# Mutating a minibinder against cobyric acid synthase

The target is the cobBQ-type glutamine amidotransferase domain of cobyric acid synthase, a vitamin B12 biosynthesis enzyme, from Thermodesulfovibrio yellowstonii. Its site for the binder, a helical protein of 91 residues, spans strands and loops that mix hydrophobic and charged side chains.

Target sequence: PVKIVVLRLRYISNFNDFEPLRFEPDTELMYSLKKEDLLSADIIIIPGSKKTFEDLKLLRELKIDQTLRELAKNGVEIIGICGGFQMLGEKLIDPYMVESSLREFDGIGLLPVETLFYPEKITTQVEGCLCSEPSIKITGYEIHKGITYGHLGLFKITRTSMNQTLFDGIVCGNVWGTYIHGIFESDSL

Starting binder sequence: MSLEEYIRKYRAALEEAKRTGNAKEAIWALFALLYELYLNDQDSLNKVISRIGKEGIRELARTDIEASNGINLPEAIRLAFSALDKAEEVA

This is the structural model for those sequences.
């Protein structure tokens, strides 16, 4: 069976994002921060967070960021959703102190992106497809404060509030991330 | 709104910030520009970020802290205009 570990962040958000994975045949889903569970995982997911900087600080204190970097080198698939996507980047910049009293924080550094936090929240339904295989369709929604830059191109999406093609997410080897919640409800992905 | 129109809008904002001596508003105009491009013109955002550079964006963020303390006001204004000039080069 495929072992999937969702990091049990202190301020985890959108907990239901990953429940569809419980119904996949030959999969085992668990929530953990224990190193032994991470070391045995085939896929590690960093979920969204209500306090992204606080959770990233926790991961660093527990040295889980180091463990994730080692596991990525060994071919373990690592996925970041929303706040988790932001954490996987190189830098998180928060000049307005939207997320914390810190204005800047180093990311885990597994994806070549940066995030600028901004006071206005982006909230929208999205439809789209996987850029590498457009026949694979996705639907979901975005709820986040912040913009991420760095040659995005995992998904090609359309927001309901605008009728333009946008790119979301990025993949770098066996590491990828996206802002889109609800993507695991599609079996084709 | 085209990238050129966004540049005009935020250059006017920078000129006003310079006139009133408000370094924070000058820096924040650049972040607002990036945000509007993210929402409305992602291709332009990519070009602007590439031209300014990630380190340039990080420098703007650090300078906001200094400007809030009243330190380096002329430098904050200079950095904001420099970043906008770089954004205009890709317009």
């Amino acid at each position: 069976p495929v072992k999937i570990v969702v990091l049990r962040l202190r301020y985890i958000s959108n907990f239901n994002d990953f429940e569809p994975l419980r119904f996949e045949p030959d999969t085992e889903l668990m929530y953990s921060l224990k190193k032994e569970d991470l070391l045995s995982a085939d896929i590690i997911i960093i979920p969204g967070s209500k306090k992204t900087f606080e959770d990233l600080k926790l991961l660093r204190e527990l040295k889980i960021d180091q463990t994730l970097r080692e596991l990525a080198k060994n071919g373990v698939e690592i996925i970041g959703i929303c706040g988790g996507f932001q954490m996987l980047g190189e830098k998180l910049i928060d000049p307005y102190m939207v997320e914390s009293s810190l204005r800047e924080f180093d990311g885990i550094g597994l994806l070549p992106v940066e995030t600028l936090f901004y006071p206005e929240k982006i909230t929208t339904q999205v439809e789209g497809c996987l850029c590498s295989e457009p026949s694979i369709k996705i639907t979901g929604y975005e709820i986040h404060k912040g913009i991420t830059y760095g040659h995005l191109g995992l998904f090609k999406i359309t927001r309901t509030s605008m009728n333009q093609t946008l790119f979301d997410g990025i993949v770098c080897g066996n590491v990828w991330g996206t802002y889109i919640h609800g993507i695991f409800e599609s079996d084709s992905l | 709104m085209s990238l050129e129109e966004y540049i005009r809008k935020y250059r006017a904002a920078l000129e006003e910030a310079k006139r009133t001596g408000n370094a924070k508003e000058a820096i924040w105009a650049l972040f607002a520009l990036l945000y509007e491009l993210y929402l409305n013109d992602q291709d332009s955002l990519n070009k602007v970020i590439s031209r300014i550079g990630k380190e340039g964006i990080r420098e703007l963020a650090r300078t906001d802290i200094e400007a809030s303390n009243g330190i380096n006001l002329p430098e904050a204004i200079r950095l904001a205009f420099s970043a906008l000039d770089k954004a205009e080069e890709v317009a």

All structures and binding effects here are computed predictions, not experimental findings. Mutations are always in the binder, and each mutant is built on the running best, initially the starting design.

1. Consider S to D at position 50, D to F at position 64 and I to V at position 65, which together are predicted to improve binding. Where S50 had no stable partner, D50 hydrogen-bonds to target H151. Position 64 trades a salt bridge with target R103 for packing against target P95 and Y96, rings that suit phenylalanine. V65 keeps target R103 and adds P95. No mutation can be credited separately, and all three carry forward.

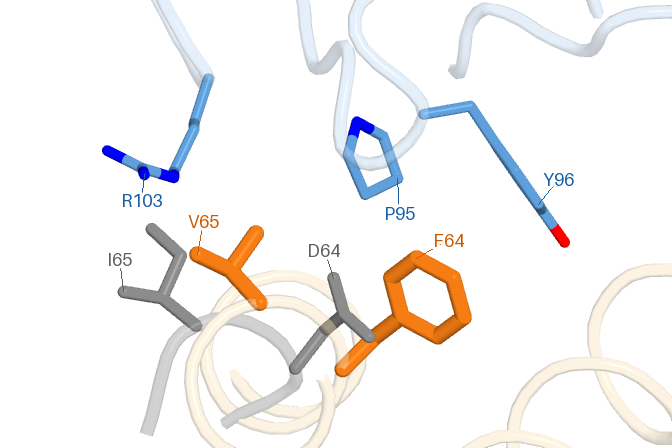
D to F at position 64 and I to V at position 65, with old side chains gray, new ones orange, and target P95, Y96 and R103 blue. Throughout, dashed lines are the polar contacts of just the one model drawn; the description keeps to bonds found in a majority of the models.

2. Judged against the running best, the mutant with N to E at position 69 has a predicted hold neither firmer nor looser. This previously unengaged position in helix 4 gains a salt bridge to target R103. However, binder F64 leaves target P95 and Y96, and binder F31 leaves Y96, perhaps offsetting the gain. N69 stays.

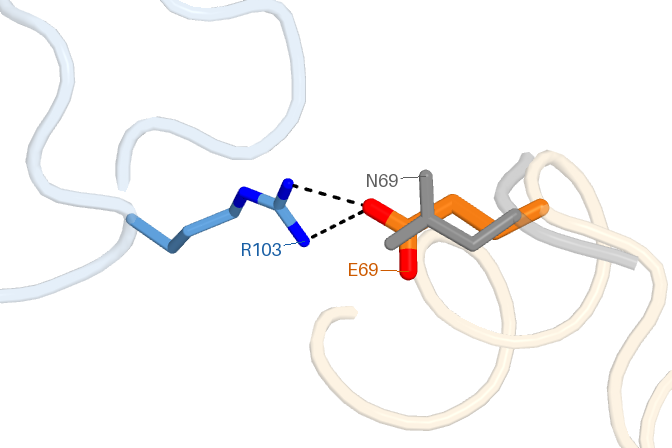
N to E at position 69, beside target R103.

3. The mutant with Q to M at position 42 is predicted to bind far worse. In helix 3, Q42 lies against target L166 and F167 and hydrogen-bonds to the latter's backbone. Methionine is similar in length but lacks the amide, so that bond may be an anchor. The mutant cannot be placed reliably on the target, and Q42 stays.

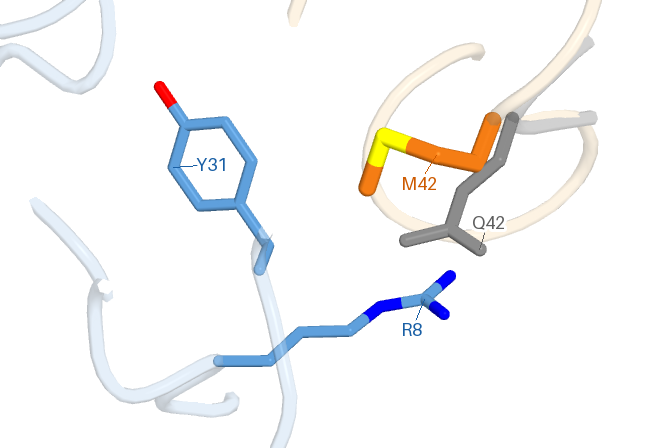
Q to M at position 42, with the old binder laid onto the new pose and target R8 and Y31 drawn.

4. With Y to V at position 38, the binder is predicted to fall far below the running best. Y38 extends from helix 2 onto target I122, H144 and I147, a surface that the short valine probably cannot cover. No trustworthy binding arrangement emerges, and Y38 stays.

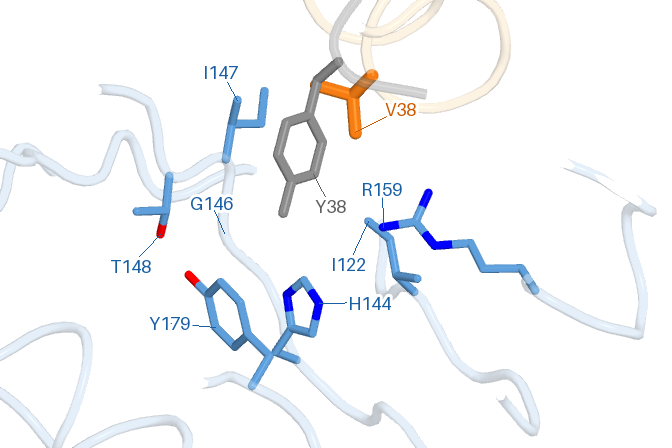
Y to V at position 38, among target residues including I122, H144 and I147.

5. Consider K to H at position 54. Relative to the running best, predicted affinity is raised. This helix 4 position gives up a salt bridge with target E90, stays against target E114 and gains target Y149. A compact ring beside that tyrosine may be worth more than a flexible charge pair. H54 carries forward, even though binder F64 loses its packing on target P95 and Y96.

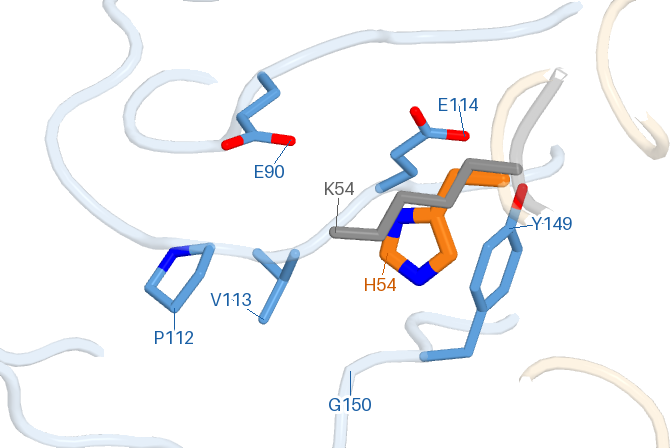
K to H at position 54, near target E90, E114 and Y149.

6. Assuming the binder acquires W to F at position 28, the complex is expected to be less stable. In helix 2, W28 covers target P95 and Y96, whereas F28 reaches only Y96. Binder I57 and R58 also lose target Y149 and I93, respectively. Other contacts form, so the cause is uncertain. The mutation is dropped.

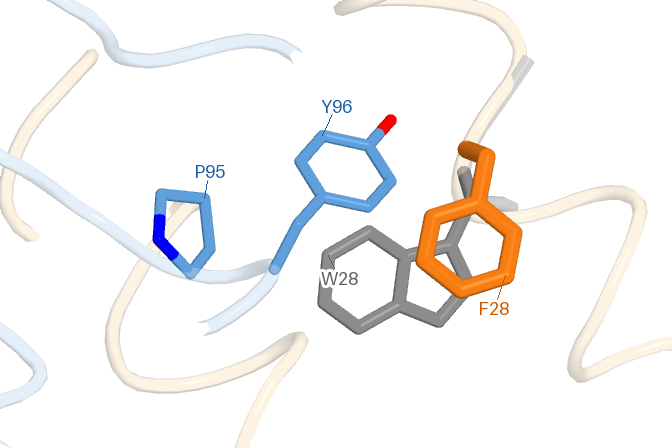
W to F at position 28, beside target P95 and Y96.

7. Consider W to G at position 28, which is predicted to improve binding slightly. Glycine only grazes target Y96, but binder F31 gains target P95 and Y118, and binder F64 returns to P95. Side-chain size alone cannot explain why phenylalanine loses while glycine gains. Removing the ring entirely may let its neighbors settle better. G28 carries forward.

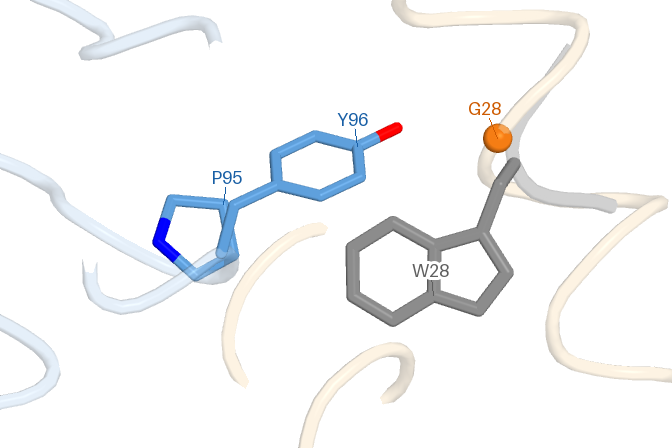
W to G at position 28, beside target P95 and Y96.

8. Judged against the running best, R to Y at position 62 leaves the predicted hold about the same. The arginine's salt bridge to target E104 becomes a hydrogen bond, with the new ring lying against target R103 and E104. This looks like an even exchange, and R62 stays.

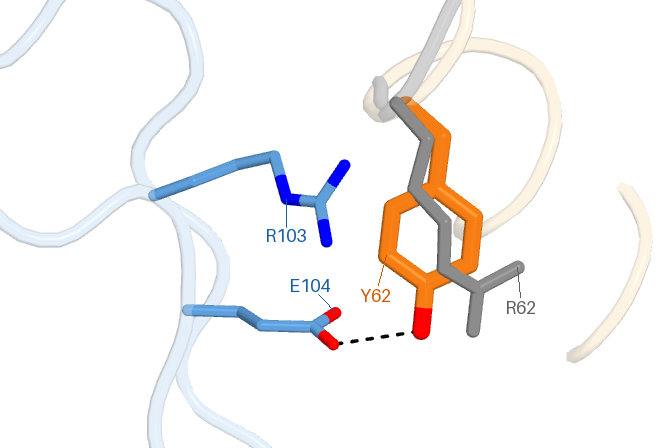
R to Y at position 62, beside target R103 and E104.

9. The mutant with Y to N at position 35, I to V at position 49 and H to I at position 54 is predicted to bind worse. N35 still touches target Y118 and I147 and hydrogen-bonds to target E120. V49 and I54 both keep target Y149, but position 54 loses target E114. Smaller side chains may cover these surfaces less fully, though the effects cannot be separated. None is kept.

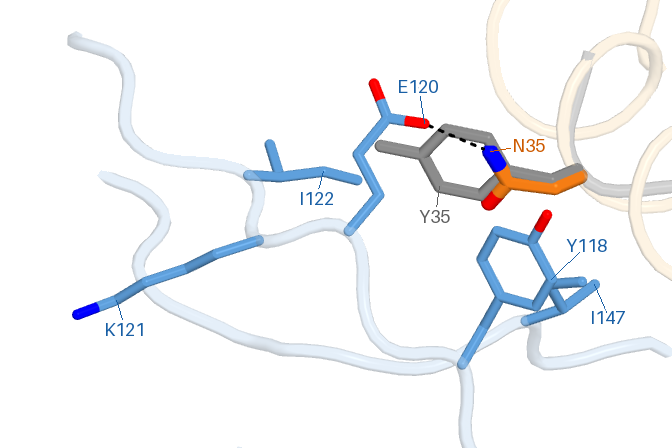
Y to N at position 35, near target Y118, E120 and I147.

10. With E to Q at position 59, the binder is predicted to roughly match the running best. Neither side chain makes lasting contact with the target, which probably explains why removing the charge matters little. E59 stays.

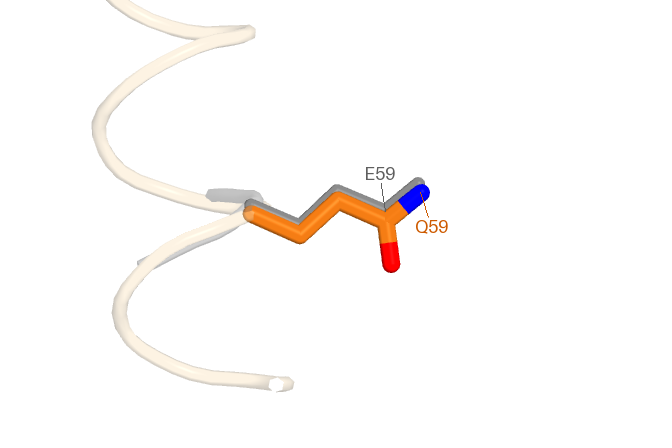
E to Q at position 59, with no target residue close enough to draw.

11. Consider I to L at position 49. Relative to the running best, predicted affinity is lowered. Both isomers touch target Y149, but binder N46 loses its packing on target H151, and binder D50 its hydrogen bond there. Binder N40 also loses a hydrogen bond to target Q164. Different branching may shift how helix 3 sits, so even a conservative mutation can disturb its neighbors. I49 stays.

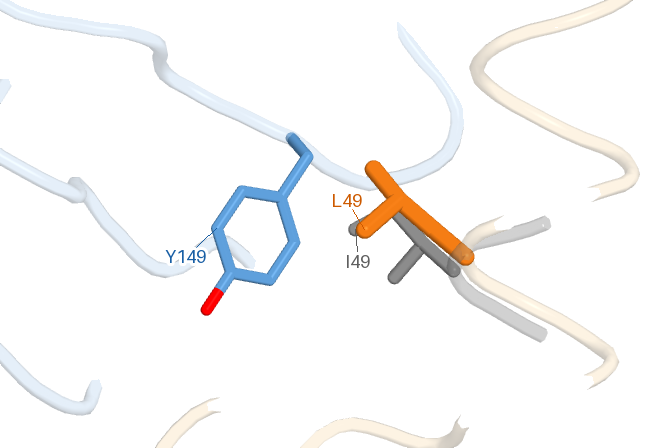
I to L at position 49, beside target Y149.

12. Assuming the binder acquires Y to L at position 35, Q to W at position 42 and R to H at position 58, the modelled complex is less stable. L35 keeps target Y118 but loses E120 and I147. W42 touches target L152 and F167 without the backbone hydrogen bond, and H58 replaces a salt bridge to target E114 with a hydrogen bond. Binder Y38 and L39 also leave target I122. Any of these changes could contribute, and all three mutations are dropped.

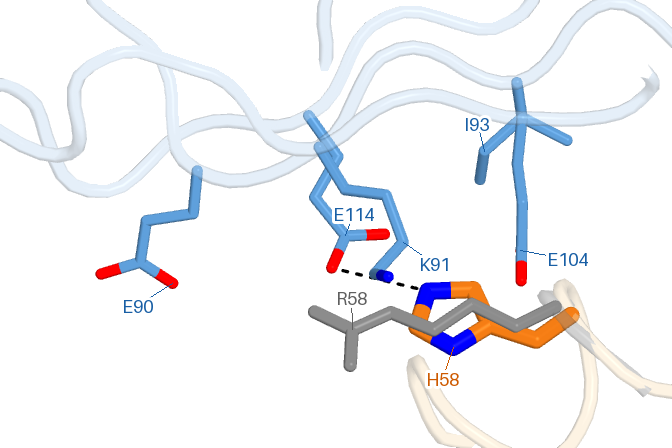
R to H at position 58, near target K91, I93 and E114.

13. Consider N to E at position 69 again, which is now predicted to improve binding slightly. The salt bridge to target R103 forms as in mutant 2, this time with no contacts lost elsewhere. The binder has since acquired H54 and G28, suggesting that the bridge's net value depends on the surrounding sequence. E69 carries forward.

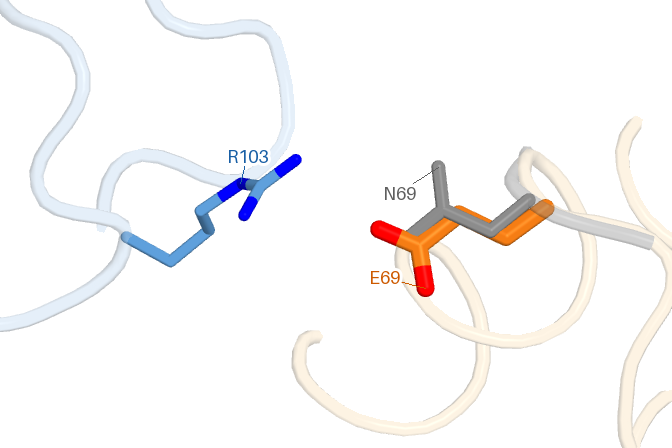
N to E at position 69, beside target R103.

14. Judged against the running best, the mutant with H to L at position 54 has a looser predicted hold. Leucine keeps target Y149 but loses target E114, as isoleucine does in mutant 9. Histidine's polar ring plausibly suits a position between an aromatic residue and an acid better than a hydrocarbon does. H54 stays.

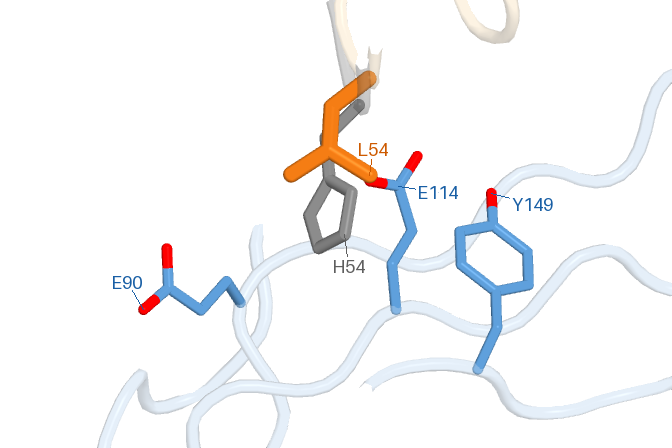
H to L at position 54, near target E90, E114 and Y149.

15. The mutant with N to L at position 46 is predicted to bind worse. Leucine keeps contact with target H151 and adds G150, but binder D50 loses both its packing and its hydrogen bond to that histidine. The added hydrophobic bulk may displace a more useful polar interaction. N46 stays.

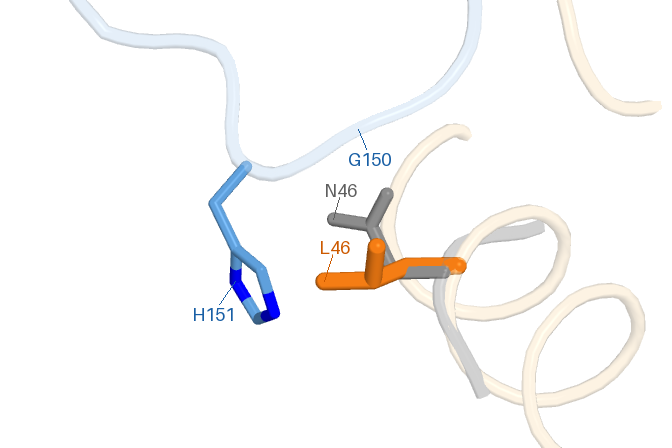
N to L at position 46, beside target G150 and H151.

16. With L to Y at position 39, the binder is predicted to stand about level with the running best. Tyrosine keeps target I122, reaches target R159 and L166, and adds a backbone hydrogen bond with target Q164. Meanwhile binder Y38 loses target I122, which may cancel the benefit of the wider contact. L39 stays.

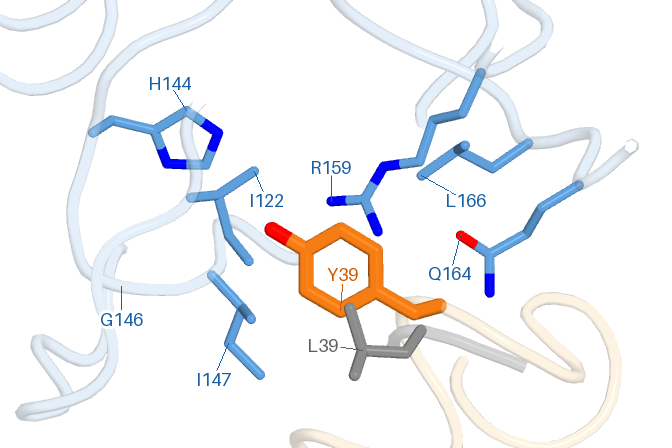
L to Y at position 39, near target I122, R159, Q164 and L166.

17. Consider F to L at position 31, L to T at position 39 and D to Y at position 50. Relative to the running best, predicted affinity is lowered. F31 spans target P95, Y96, L116 and Y118, while L31 retains only Y96. T39 exchanges target I122 for Q164, and Y50 gives up target H151 without finding a stable partner. Lost packing and the lost hydrogen bond may both matter, and none of the three is kept.

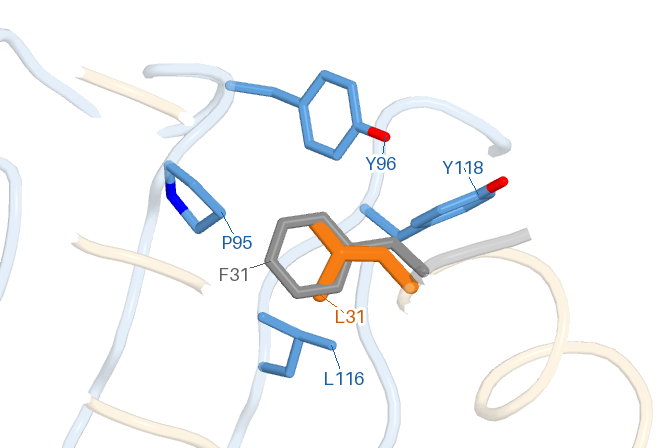
F to L at position 31, near target P95, Y96, L116 and Y118.

The best design overall is mutant 13, which differs from the start by G28, D50, H54, F64, V65 and E69. It is predicted to bind far better than the starting design, with a confidently modelled interface.

Final binder sequence: MSLEEYIRKYRAALEEAKRTGNAKEAIGALFALLYELYLNDQDSLNKVIDRIGHEGIRELARTFVEASEGINLPEAIRLAFSALDKAEEVA

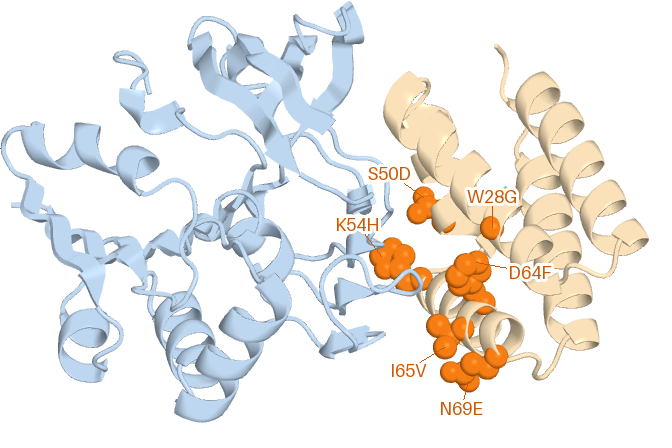
The final complex, with the target pale blue, the binder pale orange and side chains that differ from the start as orange spheres.

The predictions most strongly favor keeping binder Y38, a large aromatic against target I122, H144 and I147, and binder Q42, an amide that reaches the backbone of target F167. Aromatics at binder positions 31 and 35 also appear useful, though that evidence comes from combined mutations. Around target Y149 and H151, the favored binder residues are a beta-branched I49, polar N46 and D50, and a polar ring at position 54 that also reaches target E114. Smaller predicted gains come from glycine at binder position 28 and, in this sequence, an acid at 69 facing target R103. Binder F64 and V65 supply hydrophobic packing on target P95.

The predictions argue against shrinking binder Y38, removing the amide at 42, placing phenylalanine at 28, or placing leucine at 46, 49 or 54. They favor judging each new contact together with what its neighbors lose.